Tuning a minibinder against a YugN-like family protein

Target, a YugN-like family protein: MIFENTGLVGLQSDLLYLDESAEKAGFIRWQWEYYRATYDCKIEDSAGGGDYFLRVNTRAVEGKLEKPDAVLAIEAVYLGKATFPHGLEYESSVPQTVLNTAGERILELKRLLEA

Starting binder: SEEEEEKERLYEEMLKELREILRKEGIDEKTIEKLLKNFTFEQFKTSKGDKEYIISRIFEYYELLKQ

The two are predicted to dock like this:
């Protein structure tokens, strides 16, 4: 599912501060190129028997991701169910406990980035 | 450190395992090397060696390469 109206989309931060803030909120960064990164937060649903990822997509609007002062902008926030060994799928309904945890992580990340 | 050396050993073992998984999927050796070139030791540590997560991200990259 895509999270709309989170207050995250459009926020900008330098890479160093974004990495520190994301880590505090429970995210890890995955990077394929110098201009794009995703921040993933794994959310386990022991009751529903699956793993979910809250994924924050970013793009460099200034500099390259090898530099701590590169500026990243958040482009999208979405939540998908892991389909190992493949990526995320969005067809399954999301358990309320997973939605609540995702909401808490989004709010914490937003708080840290707006501080 | 002894801890860092053990993590390096685990990373190398995971690379071997990932190659076998990708071969079973029918992916050619050149593409496998391209996919694994971007899976560095630093990325292994950042993802805490979570094999299911790591392989899912590698398959996502594979889908991008096919476009």
């Amino acid at each position: 599912m895509i999270f709309e109206n989170t207050g995250l989309v459009g926020l900008q931060s330098d890479l160093l501060y974004l990495d520190e803030s994301a880590e505090k909120a429970g995210f890890i960064r995955w990077q394929w190129e110098y201009y794009r990164a995703t921040y993933d937060c794994k959310i386990e649903d022991s009751a529903g028997g699956g793993d979910y990822f809250l994924r924050v997509n970013t793009r460099a609007v200034e500099g390259k991701l090898e530099k701590p002062d590169a500026v990243l902008a958040i482009e999208a926030v979405y939540l998908g169910k892991a389909t190992f060994p493949h990526g995320l799928e969005y067809e399954s309904s999301v358990p309320q406990t997973v939605l609540n945890t995702a909401g808490e992580r989004i709010l914490e990340l937003k708080r840290l980035l707006e501080a | 450190s002894e801890e860092e050396e053990e993590k390096e050993r685990l990373y190398e073992e995971m690379l071997k395992e990932l190659r076998e998984i990708l071969r079973k999927e029918g992916i050619d050796e050149k593409t496998i090397e391209k996919l694994l070139k971007n899976f560095t030791f630093e990325q292994f540590k950042t993802s805490k060696g979570d094999k299911e997560y790591i392989i899912s991200r590698i398959f996502e990259y594979y889908e991008l390469l096919k476009q």

Every structure here, and every gain, loss or tie, is a computational estimate rather than a measurement.

Problem: How does the starting binder fare with D50->W in a loop and E60->P in helix 4?

Solution: It comes out far behind in the prediction and is set aside. The changes remove two salt bridges, from D50 to target K42 and from E60 to target R55, and proline tends to break helices. The variant has no reliable binding pose, and either change could be responsible.

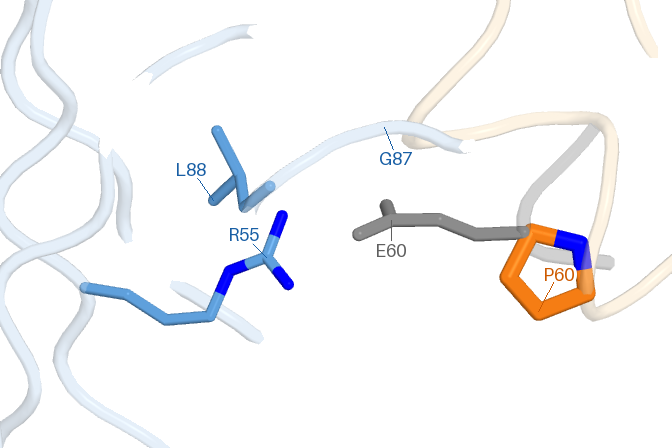
E60->P near target R55, G87 and L88, with the old side chain gray, the new one orange and target residues blue. The close-ups each come from a single predicted structure, whose polar contacts are dashed; the text counts only contacts that most of the models share.

Problem: What follows from F39->E in a loop and E52->K in helix 4?

Solution: The pair ranks lower, so the starting binder remains the baseline. F39 lay against target W30, and E52 against target F84, near target D51. Trading an aromatic ring for a charge beside tryptophan may be costly, but the variant's placement is uncertain and the two effects cannot be separated.

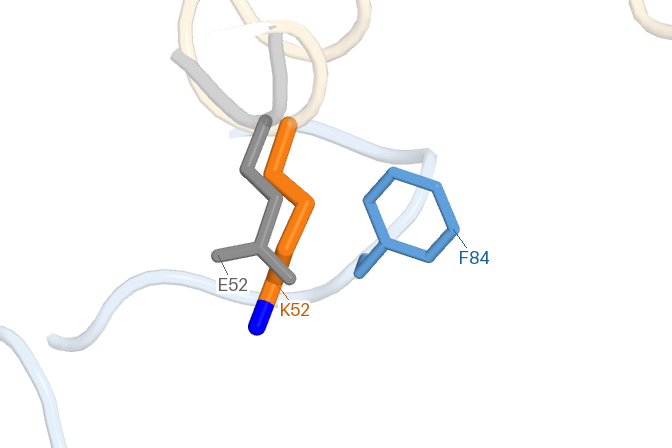
E52->K beside target F84.

Problem: What does Q43->I, in helix 3, do alone?

Solution: It is inferior by the score and is dropped. Q43 rested on target W30 and hydrogen-bonded to the backbone of target R29. An isoleucine side chain cannot make that bond, which may explain why no dependable pose emerges.

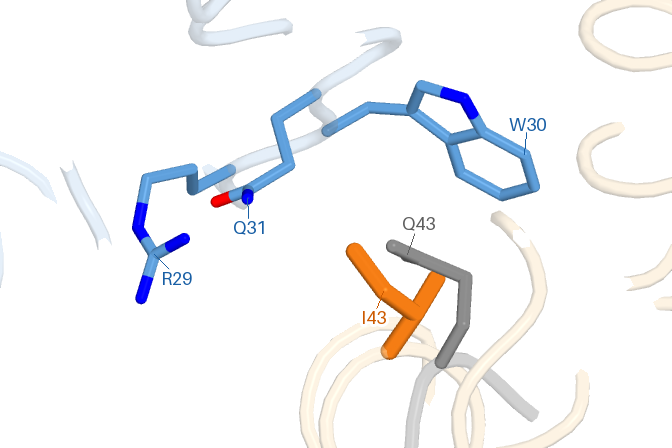
Q43->I with target R29, W30 and Q31.

Problem: What happens with S56->F in helix 4?

Solution: The modelled interface improves greatly, and this becomes the baseline. Serine touched only target F84, whereas phenylalanine nestles against target F53, A82, G87 and L88, probably filling a hydrophobic hollow. Other contacts shift too: binder I55 moves from target P85 to F84, binder F59 takes over from E52 against F84, and binder K48 gains a salt bridge to target E23.

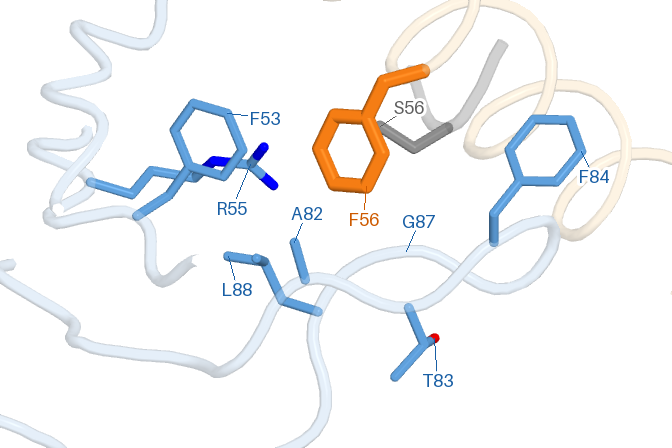
S56->F among target F53, R55, A82, F84, G87 and L88.

Problem: How do Y53->F and E60->K, both in helix 4, compare with the baseline?

Solution: They rank far lower and are discarded. Binder Y53 loses the hydroxyl that bonded to target D40, while lysine puts a positive charge where E60 paired with target R55. Both losses are plausible causes, and there is no trustworthy pose to help choose between them.

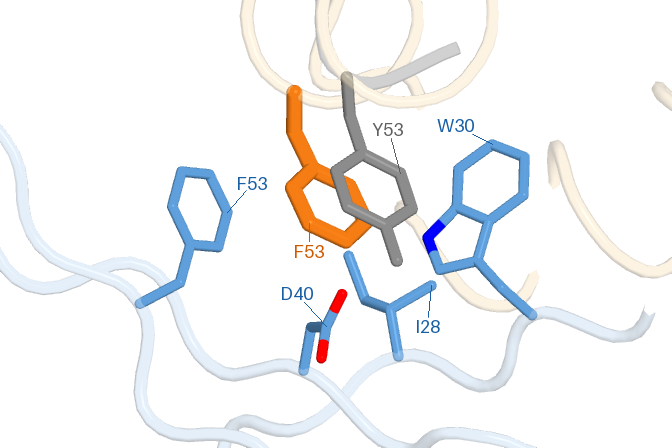
Binder Y53->F with target I28, W30, D40 and F53.

Problem: What is the effect of R57->V in helix 4?

Solution: The modelled interface deteriorates sharply, and R57 stays. The arginine lay along target W30, hydrogen-bonded to target T38 and formed a salt bridge with target D40. Short, nonpolar valine can supply neither polar link and leaves the pose uncertain. Those links appear to outweigh any repulsion between R57 and nearby target R55.

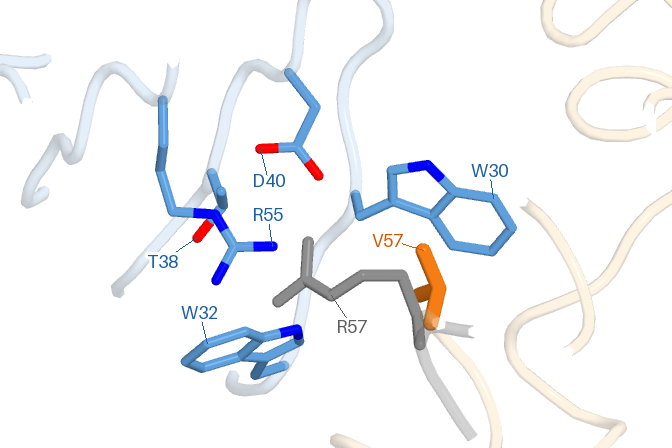
R57->V with target W30, W32, T38, D40 and R55.

Problem: Where do Y61->K and E63->D, late in helix 4, leave the design?

Solution: It comes out ahead in the prediction, and both changes join the baseline. K61 leans on target W32 as the tyrosine did, and D63 keeps the glutamate's contact and hydrogen bond with target H86. The unchanged partners do not explain the gain, and neither change can be credited alone.

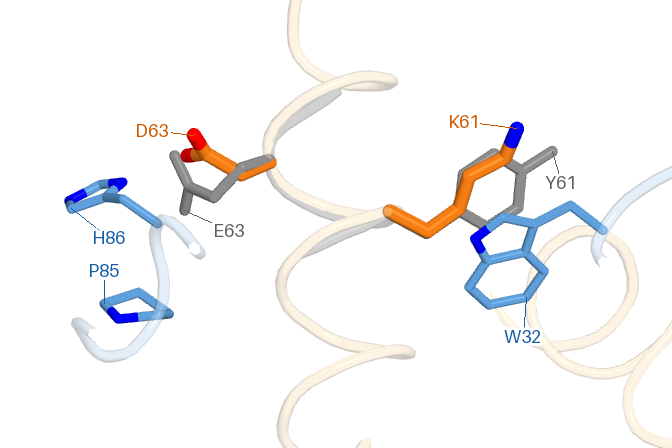
Y61->K and E63->D with target W32, P85 and H86.

Problem: What comes of L35->Q in helix 2 with I58->P and K61->I in helix 4?

Solution: The trio is far inferior by the score, and none is kept. L35 and I58 only grazed target W32, while K61 rested against it. The variant cannot be placed with confidence. A proline disrupting the main contact helix is a reasonable suspect, though it is not tested alone.

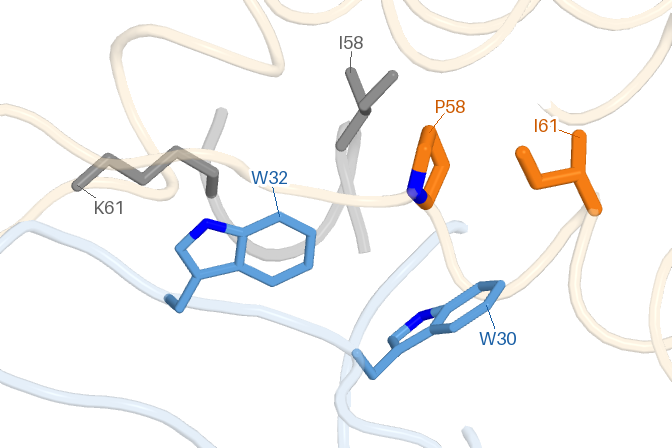
I58->P and K61->I near target W30 and W32.

Problem: What does E52->K do by itself on the present baseline?

Solution: It ranks far lower and is rejected. In this baseline, E52 forms a salt bridge with target K42. Lysine replaces that attraction with two neighbouring positive charges, and binder F59 loses contact with target F84. Repulsion is the likely cause, and it may also have contributed when this change accompanied F39->E.

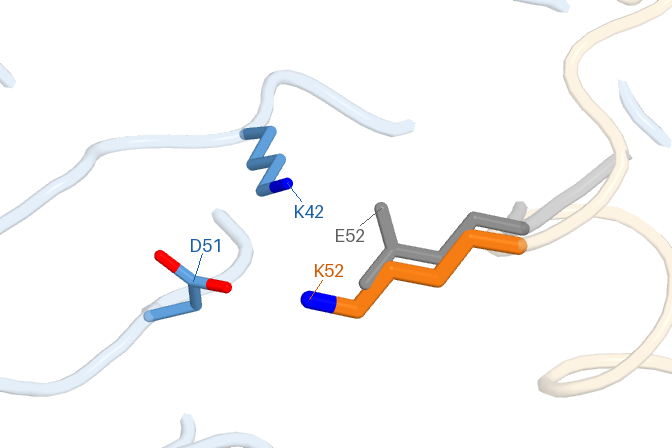
E52->K near target K42 and D51.

Problem: How does the design respond to Q43->L in helix 3 plus I55->V and E60->S in helix 4?

Solution: It falls far behind in the prediction, so the baseline stands. Leucine cannot reproduce Q43's hydrogen bonds to the backbone of target R29 and Q31. Valine offers target F84 less surface, and serine gives up the salt bridge to target R55. No convincing pose is found, and the loss cannot be assigned to one change.

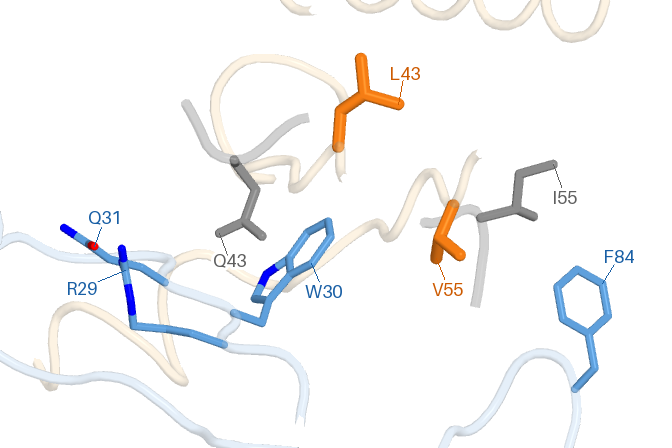
Q43->L and I55->V, laid onto the earlier design's pose, with target R29, W30, Q31 and F84.

Problem: What does N38->M, in helix 2, bring?

Solution: It ranks about level and is not adopted. Methionine keeps the contact with target W32 but loses asparagine's hydrogen bond to that residue's backbone. Binder S47 gains contact with target W30 while binder T46 leaves target R29, so gains and losses may cancel.

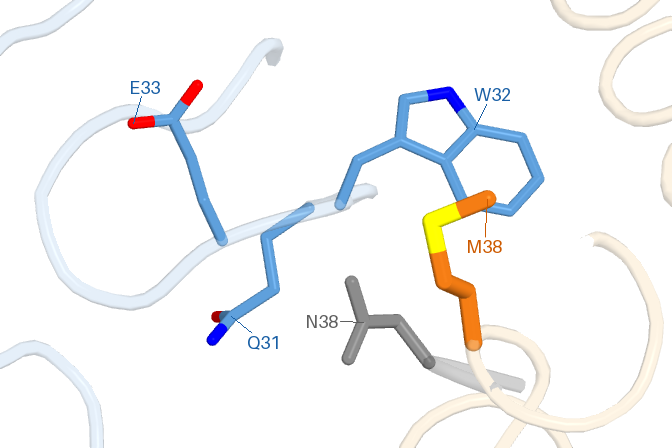
N38->M with target Q31, W32 and E33.

Problem: And if N38->M comes with Q43->N and T46->N in helix 3?

Solution: The combination is superior by the score, and all three enter the baseline. N43 still touches target W30 and bonds to the backbone of target Q31, though no longer to R29. M38 lies against target W32 and N46 against target R29, while binder S47 and Y53 gain contacts with target W30 and I28, respectively. Since N38->M alone was neutral, the helix 3 changes probably matter, singly or in combination. Unlike isoleucine and leucine, asparagine preserves a hydrogen-bonding amide at position 43.

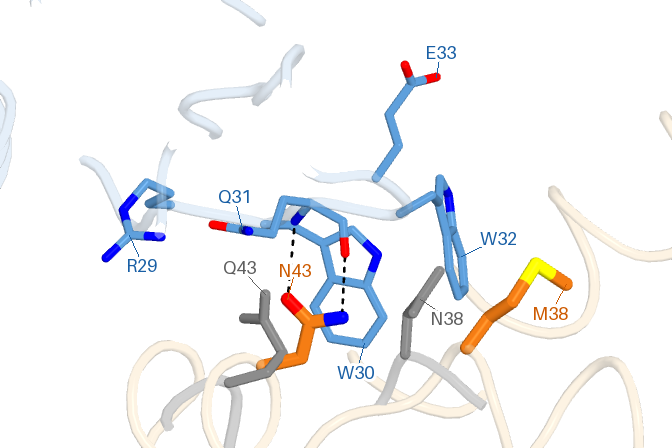
Q43->N and N38->M along target R29 to E33.

Problem: How does S47->A, in helix 3, compare?

Solution: The prediction is essentially unchanged, and serine stays. Alanine only brushes target I28 and W30, where serine sat against W30, and binder N46 loses contact with target R29. Neither contact seems to contribute much.

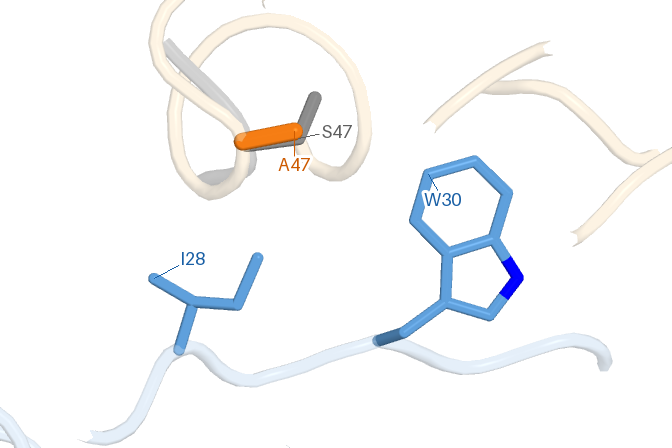
S47->A beside target I28 and W30.

Problem: What results from E42->Q in helix 3 and F59->M in helix 4?

Solution: The pair roughly ties with the baseline and is left out. Glutamine gives up E42's salt bridge to target R29, while methionine covers target F84 and P85 as phenylalanine did. Binder E25 gains contact with F84, and binder S47 loses target W30. The salt bridge looks dispensable, unless its loss is being offset.

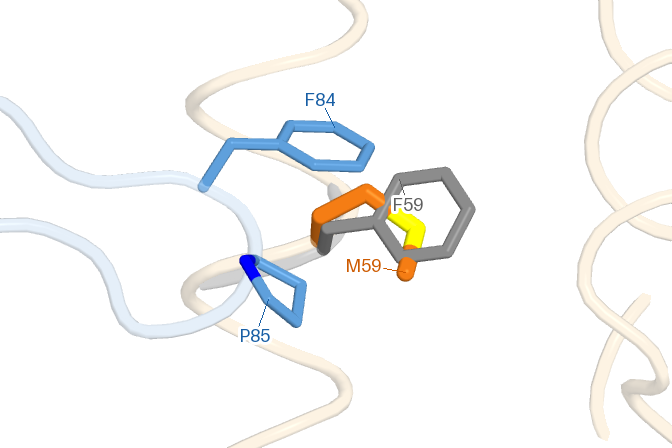
F59->M against target F84 and P85.

Problem: What about I58->V and K66->R, both in helix 4?

Solution: The modelled interface is neither better nor worse to speak of, and the baseline holds. Either residue at 58 just skims target W32, and neither at 66 has a lasting target contact. Conservative swaps at the margins apparently matter little.

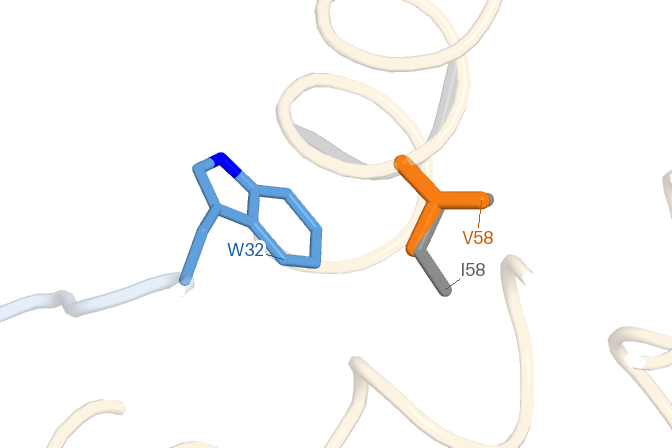
I58->V near target W32.

Problem: What happens when S47->A is paired with F59->M?

Solution: The design ranks about the same, and neither change is carried forward. A47 again only brushes target I28 and W30, M59 stays against target F84 and P85, and binder E25 again reaches F84. Position 59 thus seems to accept a large nonpolar side chain without needing a ring.

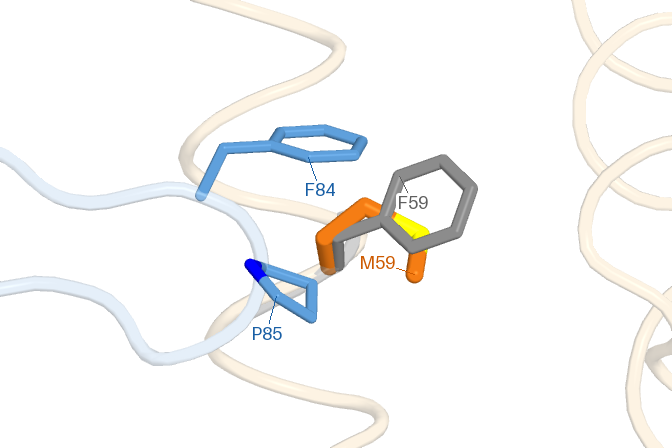
F59->M with target F84 and P85.

The best design overall carries N38->M, Q43->N, T46->N, S56->F, Y61->K and E63->D. It ranks far higher than the starting binder, and its interface is predicted with confidence.

Final binder: SEEEEEKERLYEEMLKELREILRKEGIDEKTIEKLLKMFTFENFKNSKGDKEYIIFRIFEKYDLLKQ

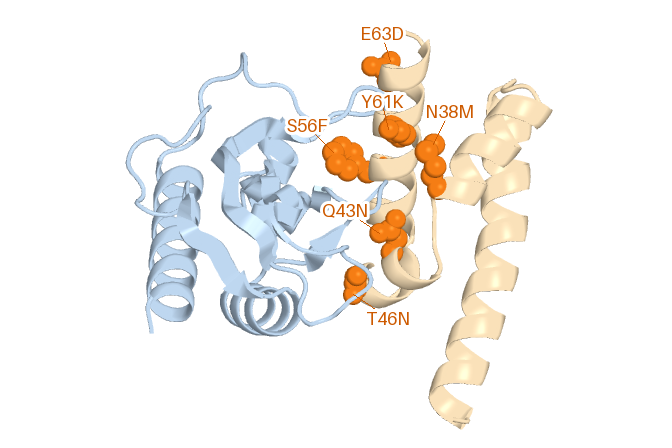
The final complex, with the target pale blue, the binder pale orange and side chains that differ from the start as orange spheres.

The predictions favor a binder whose helix 4 combines hydrophobic bulk with matched charges. The clearest evidence supports phenylalanine at 56 against target F53, A82, G87 and L88, and arginine at 57 reaching target W30, T38 and D40. Glutamate is preferred to lysine at 52, near target K42, although its salt bridge is absent from the final model. Y53 bonding to target D40 and E60 pairing with target R55 also look worth keeping, though they were only changed alongside other residues.

Around this core, the models favor an amide at binder position 43 for the target backbone beside W30, and nonpolar side chains at 55 and 59 for target F84 and P85. Binder F39 and I54 help cover target W30, M38 and K61 meet target W32, and D63 bonds to target H86. Binder positions 38, 42, 47, 58 and 66 tolerate modest swaps. The predictions argue against proline in helix 4, positive charges at 52 or 60, and purely nonpolar replacements at 43 or 57.